This site poses a problem of mixed chemistry. The target offers a surface rich in acidic side chains, which call for positive charge, but greasy and aromatic residues lie between them and call for bulk and shape. A binder that answers only the charge leaves the greasy patches uncovered, and one that answers only the grease leaves the acids unpaired.

The target is the transcriptional regulatory protein TcrA, a bacterial response regulator with a receiver domain followed by a DNA-binding domain. The binder is a helical miniprotein of 88 residues. Nothing here was measured at the bench: the structures and the binding outcomes are all computational predictions.

Target sequence: MRLLIVEDEKRLATSLARGLTAEGFAVDVVHDGLEGLHLAGQGLHDLVILDIMLPGMNGYRICAALRAAGHETPILMLTAKDGEYDEAEGLDTGADDYLTKPFSYVVLVARVRALLRRRAGSASPVLTAGTLRMDTAARRVHRGEEEVALTAKEFAVLEQLVLRAGEVVSKADILEHVWDFAYDGDPNIVEVYISTLRRKLGATAIRTVRGAGYRLEAL

Starting binder sequence: DDDLRRDLRRLFDLLRQFPDSFFREFARRLREAVRRGSRREIFELLQRHEQELNRRWRRREFAGEDGDIKFWRLKRLIRILLRRLARQ

Here is the predicted structure of the unmutated complex.
């Protein structure tokens, strides 16, 4: 899952990015409202964390512009006080949730995961494929009764395959959703993670479809 | 700026791998902007083409066995160049 943080306070943005990266997200960060609007308007992020008070363009106007352009990407707004967004000209900006500063990091992550589940049409944080169970809230994976230990990146790659179980997921789609925009390395890094997942889940767990990508097989 | 020149050369090399007239025109206009030495023109050109590339990406408008990977590389290189050009 790939997130965009639009937040002008660099210490806060860095702290959020580090924490969300540790949760297994690819995280892009910008500090300017106009750059935030530009990147969010590309339609490549699964969720946007958007501060209201930004240089260039305020968060209410960014959210409204994205919705007017037909973008339905989940938006979590960060606000300084409850009263401030009540004063936002009475506009229904189309944001999906609001979180008042100061906020606990645990609450932020829970809100992000809830919004992503709603977008996927699932009320449960548990993804299943055959005997494989992925708890995306607890970040735990089981094959039958056996827990399988995954790194954050291994979990994120597997999640892409489980979200599209029975479908072929291209290497480029995995790269786009699991690595942030600063990564310009070898796209074959995906093959390293697929090899590791096969070792941990079983040699037949993931099929390579030559020229097209990877498919999670029933376990 | 040696990093900028290196990354622009990488971009021109990558654009030659796309036979579509859109990419040939992109390369032509970019070469002219580089010849004029205009960082602003280069930035604006890259930004407009990034928007179109991301639109094509979402609609899966790329061809060839490795078309998606070539497209992914192009998008990332343009993003790197945009960030370099934005830093004065």
């Amino acid at each position: 899952m790939r997130l965009l943080i639009v937040e002008d306070e660099k210490r806060l943005a860095t702290s959020l990015a580090r924490g969300l990266t540790a949760e297994g997200f690819a995280v892009d960060v910008v500090h300017d409202g106009l750059e935030g609007l530009h990147l969010a308007g590309q339609g490549l992020h699964d969720l946007v964390i958007l501060d209201i008070m930004l240089p260039g363009m305020n968060g209410y106007r960014i959210c409204a512009a994205l919705r007017a352009a037909g973008h339905e990407t989940p938006i979590l707004m960060l606000t300084a006080k409850d009263g401030e967004y009540d004063e936002a000209e009475g506009l229904d900006t189309g944001a999906d949730d609001y979180l008042t500063k100061p906020f606990s990091y645990v609450v932020l992550v829970a809100r992000v995961r809830a919004l992503l589940r709603r977008r996927a049409g699932s009320a449960s944080p548990v993804l299943t494929a055959g005997t494989l169970r992925m708890d995306t809230a607890a970040r735990r994976v089981h094959r039958g009764e056996e827990e399988v230990a995954l790194t954050a990146k291994e979990f994120a790659v597997l999640e892409q395959l489980v979200l599209r179980a029975g479908e072929v997921v291209s290497k480029a789609d995995i790269l786009e959703h699991v690595w942030d925009f600063a990564y310009d390395g070898d796209p074959n890094i995906v093959e390293v993670y697929i090899s590791t997942l096969r070792r941990k889940l079983g040699a037949t767990a993931i099929r390579t479809v030559r020229g097209a990508g990877y498919r999670l097989e029933a376990l | 700026d040696d990093d900028l020149r290196r990354d622009l050369r990488r971009l021109f090399d990558l654009l030659r791998q796309f036979p579509d007239s859109f990419f040939r025109e992109f390369a032509r206009r970019l070469r002219e902007a580089v010849r004029r030495g205009s960082r602003r023109e280069i930035f604006e050109l890259l930004q407009r083409h990034e928007q179109e590339l991301n639109r094509r990406w979402r609609r899966r408008e790329f061809a060839g066995e490795d078309g998606d990977i070539k497209f992914w590389r192009l998008k990332r290189l343009i993003r790197i160049l945009l960030r370099r050009l934005a830093r004065q």

In the starting model, binder helices 3 and 4 do most of the work. Helix 3 runs along the target's His38, Gln42 and Leu44. Helix 4 reaches the target's Glu35, Leu39, Glu176, Phe181 and Pro187. Arg10, on helix 1, adds a salt bridge to the target's Asp184. This design is the first "current lead", and each mutant below is built on whichever lead stands at the time.

## Arg10Val, Asn54Gly and Ile69Val

This mutant changes helices 1, 3 and 4 at once. The result is a large predicted loss, so the starting design remains the current lead.

In the lead, Arg10 pairs with the target's Asp184, Asn54 hydrogen-bonds to Gln42 and rests against Leu44, and Ile69 sits against Lys171, Ala172 and Pro187. The mutant has no reliably modelled position on the target, so its new contacts can't be read. Valine has no charge to offer Asp184 and glycine has no side chain to reach Gln42, which probably hurts, but the three mutations can't be separated.

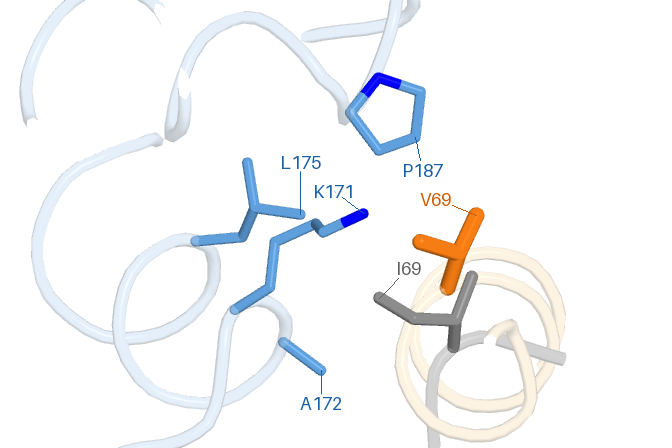
Ile69Val beside the target's Lys171, Ala172, Leu175 and Pro187, with the old side chain in gray, the new one in orange and the target's residues in blue. Dashes in these pictures mark polar contacts in a single prediction; the description keeps to bonds found in a majority of the models.

## Glu50Leu, Arg58Thr and Ile80Asn

Two mutations fall on helix 3 and one on helix 4. The mutant is expected to be a weaker binder, and the lead stays put.

Before the change, Glu50 hydrogen-bonds to the target's His38, Arg58 uses its side chain to hydrogen-bond to the backbone of Gln42, and Ile80 lies against Asp184. The model doesn't settle on a trustworthy placement for the mutant. Leucine can't replace the polar contact of Glu50, and threonine is much shorter than arginine, so lost polar contacts are a plausible cause. Which mutation matters most remains open.

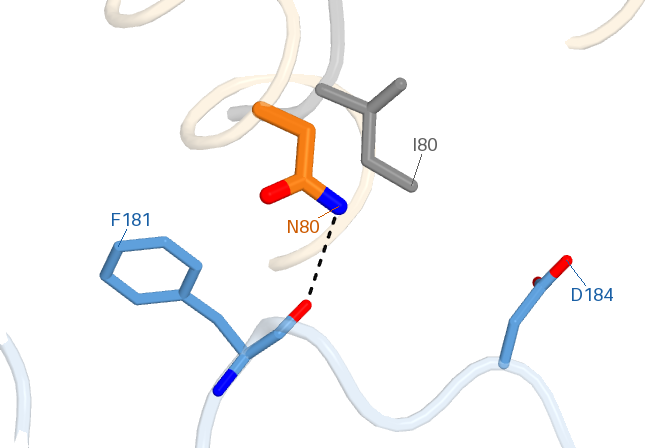
Ile80Asn beside the target's Phe181 and Asp184.

## Gln47Glu, Asn54Thr and Arg83Lys

Here helix 3 changes at two positions and helix 4 at one, near its end. The prediction is a large loss, and the current lead is unchanged.

Gln47 sits against the target's His38, Asn54 holds Gln42 and touches Leu44, and Arg83 lies over Phe181. Once again the mutant can't be placed with confidence. Threonine is smaller than asparagine and lacks its amide, so it may serve Gln42 less well. That is only one candidate among three, since the other two mutations arrive with it.

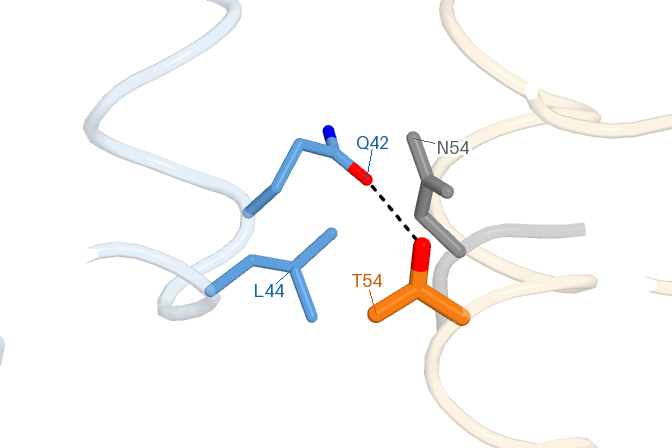
Asn54Thr beside the target's Gln42 and Leu44.

## Phe62Tyr

This single mutation adds a hydroxyl group to an aromatic residue in the loop before helix 4. The prediction barely moves, and the mutant isn't carried forward.

Neither phenylalanine nor tyrosine makes a lasting contact with the target in these models. With nothing at the interface for the hydroxyl to help or disturb, a flat result is unsurprising.

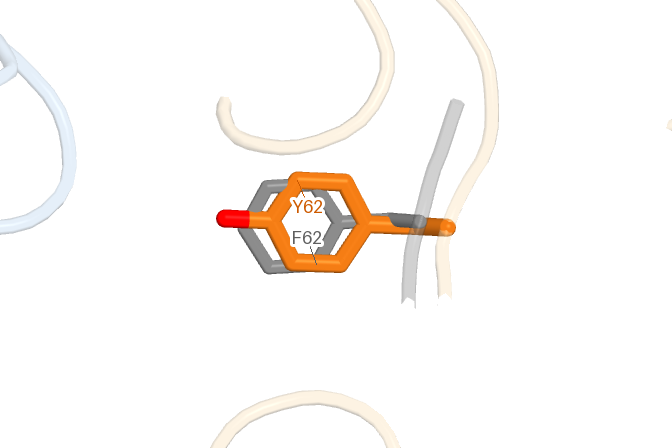
Phe62Tyr in the loop before helix 4, with no target residue close enough to be drawn.

## Arg10Asn, Glu50Thr and Arg76Tyr

One residue changes on each of helices 1, 3 and 4. A large predicted loss follows, and the current lead holds.

Arg10 and Glu50 bring their contacts to the target's Asp184 and His38. Arg76 is far busier: it forms a salt bridge with Glu176, hydrogen-bonds to the backbone of Trp179 and Asp180, and lies against Phe181, all despite sitting near the like-charged Arg2. No dependable pose emerges for the mutant. Tyrosine could still offer a ring to Phe181, but it has no positive charge for Glu176, which may be part of the cost.

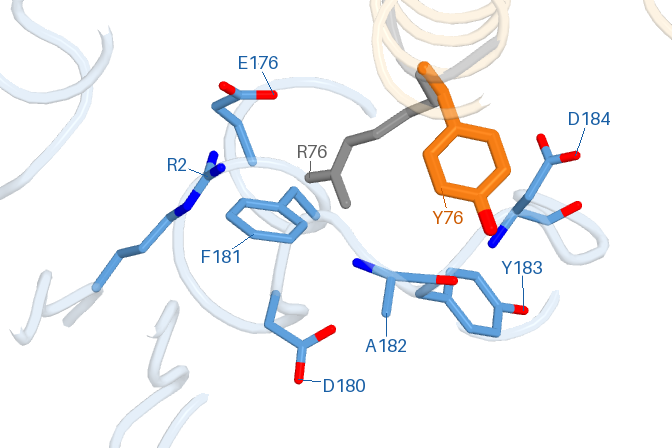
Arg76Tyr, laid onto the earlier design's pose, beside the target's Arg2, Glu176, Asp180, Phe181, Ala182, Tyr183 and Asp184.

## Ser21Pro, Gln47Met and Arg73Gln

These mutations are spread over helices 2, 3 and 4. Together they leave predicted binding about where it was, and the lead isn't replaced.

Residue 21 has no steady contact with the target before or after. Met47 keeps the contact with the target's His38 that Gln47 had. Gln73 only grazes Pro187, where Arg73 sat firmly against it, while the binder's Trp72 gains a contact with Glu176. Small gains and losses may cancel here, though the individual effects are hidden.

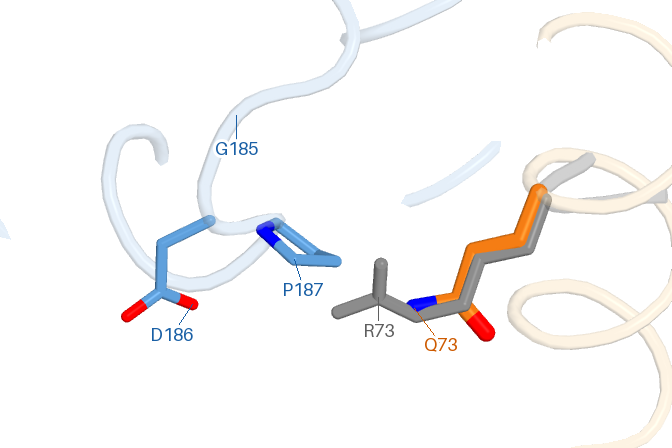
Arg73Gln beside the target's Gly185, Asp186 and Pro187.

## Arg10Asp, Arg73Ala and Arg79Leu

Three arginines go, one from helix 1 and two from helix 4. The mutant is expected to be a much weaker binder, and the current lead survives.

Arg10 pairs with the target's Asp184, Arg73 rests on Pro187, and Arg79 combines a salt bridge to Glu35 with contacts to Leu39 and Phe181. The mutant's own contacts can't be read with any confidence. Aspartate at position 10 would set a negative charge where the target already has one, and leucine at 79 gives up the charge that met Glu35. Both probably contribute, in unknown shares.

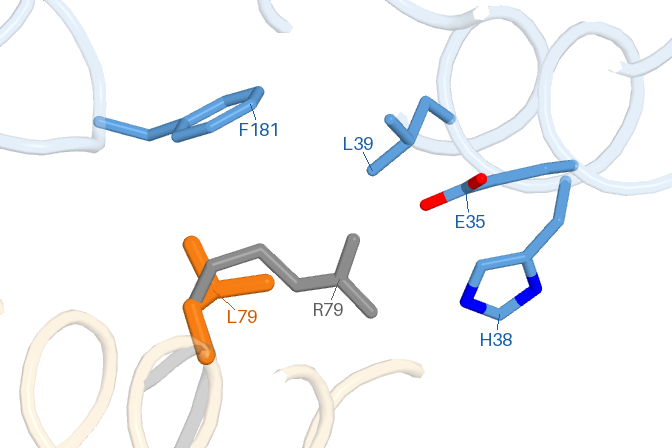
Arg79Leu, laid onto the earlier design's pose, beside the target's Glu35, His38, Leu39 and Phe181.

## Arg10His

Position 10 on helix 1 now changes alone. There is a clear predicted loss, so arginine stays in the lead.

Arg10's one listed contact is its salt bridge with the target's Asp184. Histidine is shorter and mostly uncharged at neutral pH, so a weaker pairing is the likely reason. The mutant's pose is too uncertain to confirm it, but with a single mutation the loss at least belongs to this position.

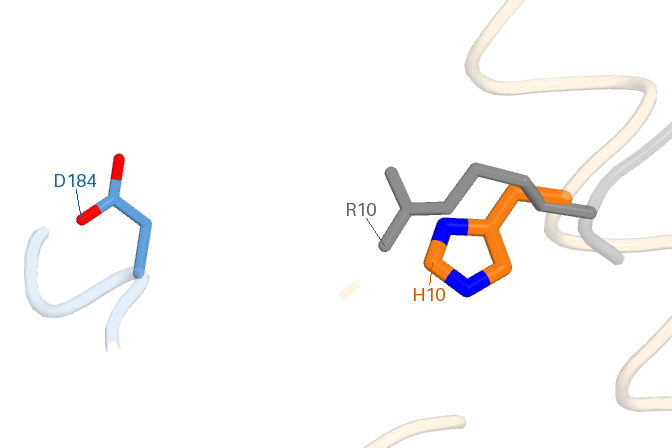
Arg10His beside the target's Asp184.

## Glu50Gln, Asp68Asn and Lys75Tyr

Each of these mutations removes a charge, one on helix 3 and two on helix 4. The predicted loss is large, and the lead carries on unaltered.

Glu50 hydrogen-bonds to the target's His38, Asp68 hydrogen-bonds to Ser170 and touches Ala172, and Lys75 forms a salt bridge with Glu176. The mutant isn't modelled reliably on the target. Tyrosine can't supply the positive charge that Lys75 offers Glu176, a reasonable suspect, but the other two mutations may matter as much.

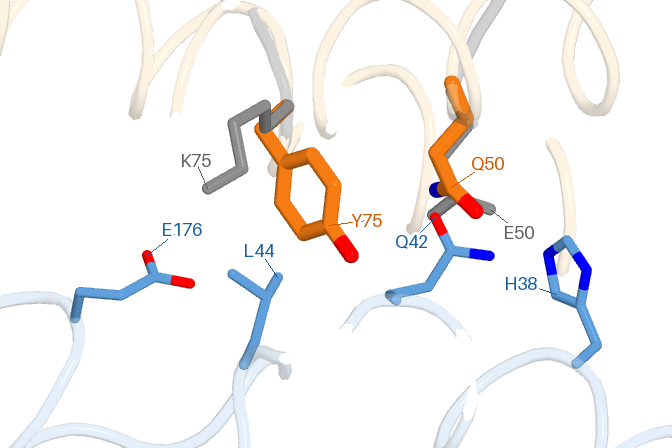
Lys75Tyr and Glu50Gln, laid onto the earlier design's pose, beside the target's His38, Gln42, Leu44 and Glu176.

## Arg76Ile

The busy arginine of helix 4 is replaced on its own by a greasy residue. The mutant shows a large predicted loss, and Arg76 is kept.

Isoleucine might still touch the target's Phe181, but it can neither pair with Glu176 nor hydrogen-bond through its side chain to the backbone of Trp179 and Asp180. Loss of that polar role is the likely explanation, although the mutant has no firm pose to check. Here the effect can be assigned to position 76 itself.

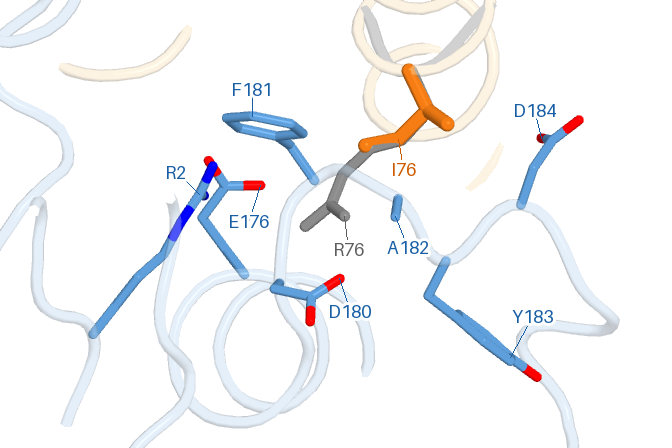
Arg76Ile, laid onto the earlier design's pose, beside the target's Arg2, Glu176, Asp180, Phe181, Ala182, Tyr183 and Asp184.

## Ile80Arg

This mutation swaps a greasy residue for a positive one on helix 4. It brings a predicted gain, and the mutant becomes the current lead.

Ile80 rests against the target's Asp184, a poor match for an acid. Arg80 keeps that contact and adds a salt bridge to Asp184, so matching the charge probably helps. There is a trade: Arg10 no longer forms its own salt bridge to the same aspartate in this model.

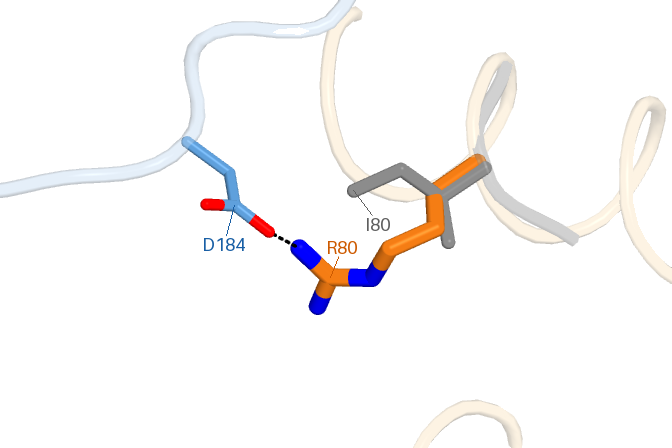
Ile80Arg beside the target's Asp184.

## Gln47Met, Glu61Arg and Ala86Phe

Built on the Arg80 lead, this mutant changes helix 3, the loop after it and the end of helix 4. It is predicted to bind more strongly and takes over as the current lead.

Met47 stays against the target's His38, as Gln47 did. Residue 61 has no steady contact either way. Ala86 touched nothing, whereas Phe86 reaches Asp32. Elsewhere, the binder's Phe62 now meets Ala212 and Glu65 pairs with Lys171, while Asp68 loses its contact with Ala172. The added contacts may explain the gain, but it belongs to the set and not to any one mutation.

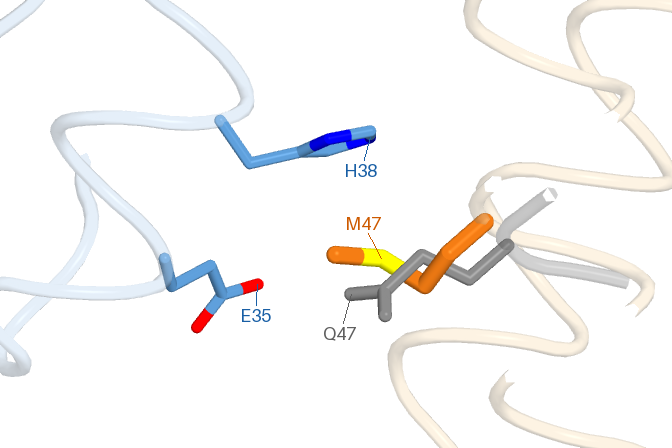
Gln47Met beside the target's Glu35 and His38.

## Arg79Gln

One helix 4 arginine becomes a neutral residue. The mutant is expected to be a weaker binder, and the lead keeps Arg79.

Arg79 forms a salt bridge with the target's Glu35 and covers Leu39 and Phe181. Gln79 makes only slight contact with Arg2, Leu44 and Phe181. Without a charge it can't form the salt bridge, which is the simplest reason for the loss. Two helix 3 contacts also go, Asn54 with Leu44 and Arg58 with Gly43, while Arg80 touches Asp184 more closely.

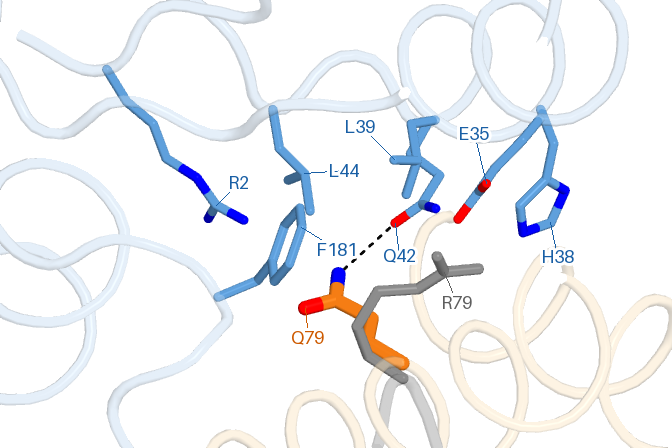
Arg79Gln beside the target's Arg2, Glu35, His38, Leu39, Gln42, Leu44 and Phe181.

## Glu50Ala, Phe62Trp and Trp72Ala

One mutation enlarges an aromatic residue in the loop, and two trim side chains on helices 3 and 4. The result is a large predicted loss, and the lead is untouched.

Glu50 hydrogen-bonds to the target's His38, Phe62 touches Ala212, and Trp72 lies across Leu175, Tyr183 and Asp184. The mutant lacks a pose worth reading. Alanine is far too small to cover what tryptophan covers, so Trp72Ala is a natural suspect, though not an isolated one.

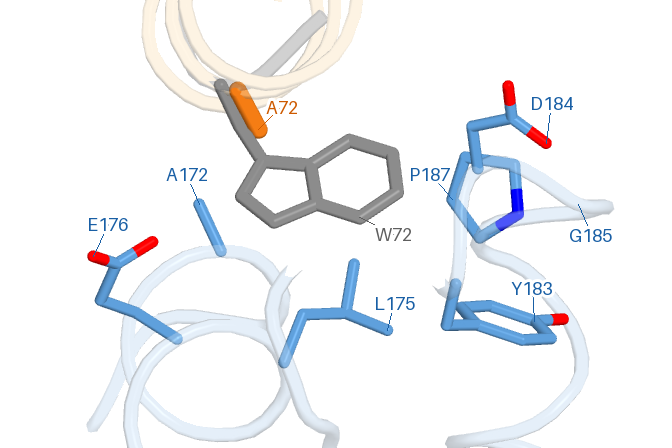
Trp72Ala, laid onto the earlier design's pose, beside the target's Ala172, Leu175, Glu176, Tyr183, Asp184, Gly185 and Pro187.

## Phe86Gln

The recently introduced aromatic residue near the end of helix 4 gives way to a polar one. Predicted binding is essentially level, and the lead retains Phe86.

Phe86 sits against the target's Asp32, while Gln86 hydrogen-bonds to Glu35 instead. One modest contact seems to stand in for another, so this position appears to tolerate either kind of side chain.

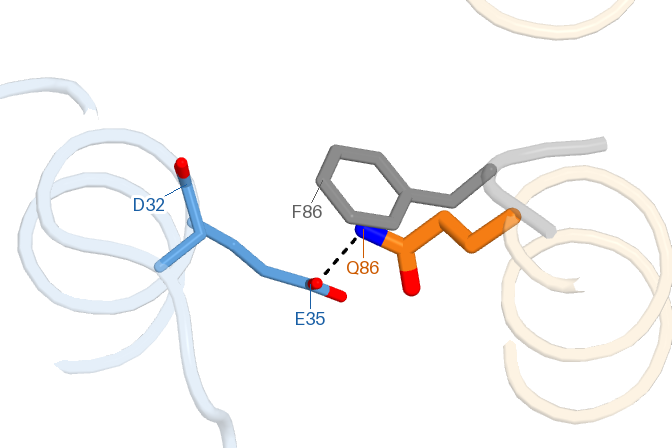
Phe86Gln beside the target's Asp32 and Glu35.

## Arg83His

A single mutation on helix 4 exchanges arginine for histidine. The change gives a predicted gain, and the mutant becomes the current lead.

Arg83 touches only the target's Phe181. His83 keeps that contact, adds Val30 and Glu35, and hydrogen-bonds to Glu35. A side chain that is both aromatic and polar plausibly suits this mixed spot. Other contacts shift too: Arg10 regains its salt bridge with Asp184 and Phe62 reaches Gly211, while Arg58 loses Gly43 and Arg76 loses a hydrogen bond to the backbone of Tyr183.

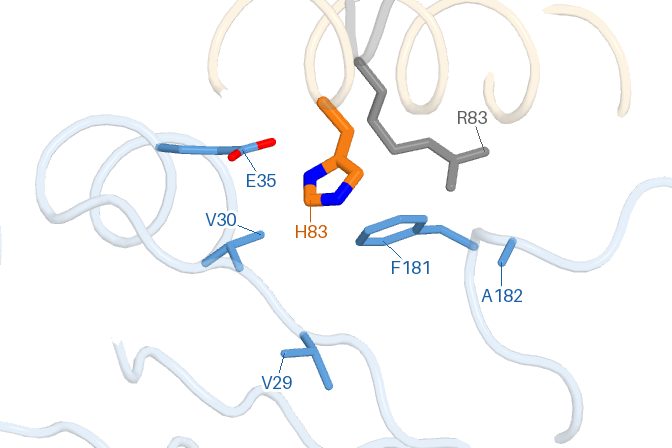
Arg83His beside the target's Val29, Val30, Glu35, Phe181 and Ala182.

## The final design

The last lead is also the best design overall. It differs from the start by Gln47Met, Glu61Arg, Ile80Arg, Arg83His and Ala86Phe, and its predicted gain over the start is large. The interface is modelled with confidence, but whether it really binds is unknown.

Final binder sequence: DDDLRRDLRRLFDLLRQFPDSFFREFARRLREAVRRGSRREIFELLMRHEQELNRRWRRRRFAGEDGDIKFWRLKRLIRRLLHRLFRQ

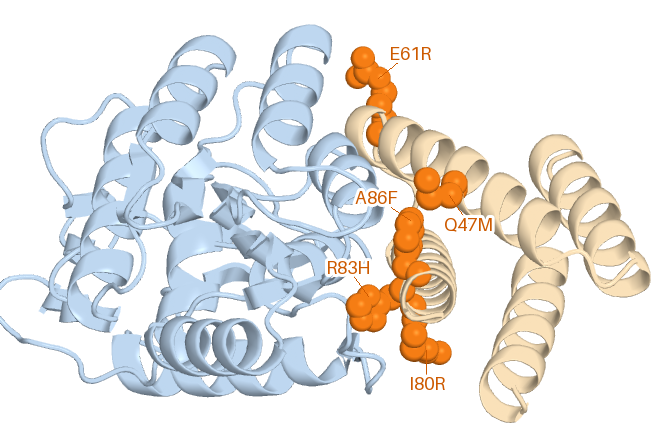
The whole final complex, with the target in pale blue, the binder in pale orange and the side chains that differ from the start shown as orange spheres.

## What this target wants from a binder

The predictions favor positive charge wherever helix 4 faces the target's acids. Arginine at 76 and 79 has the firmest support, because replacing either one alone costs predicted binding. Arg76 serves Glu176 and nearby backbone, and Arg79 serves Glu35 while covering Leu39 and Phe181. Arginine at 80 suits Asp184 better than isoleucine does. Arg10 on helix 1 serves the same aspartate, and changing it to histidine alone is costly, although its salt bridge is absent from some of the improved models.

Position 83 favors histidine, which can meet both Phe181 and Glu35. At 47, methionine keeps the contact with His38 and appears in both a neutral and an improved set, so it looks acceptable without being proven better. Position 86 accepts phenylalanine or glutamine.

Other positions are best left alone, with less certainty. Glu50, Asn54, Ile69, Trp72 and Lys75 all make contacts in the final model, and every mutant that changed them lost predicted binding, but always alongside other mutations. The predictions advise against stripping charge from the arginines that face acids, and they give reason for caution about shrinking the large side chain at 72.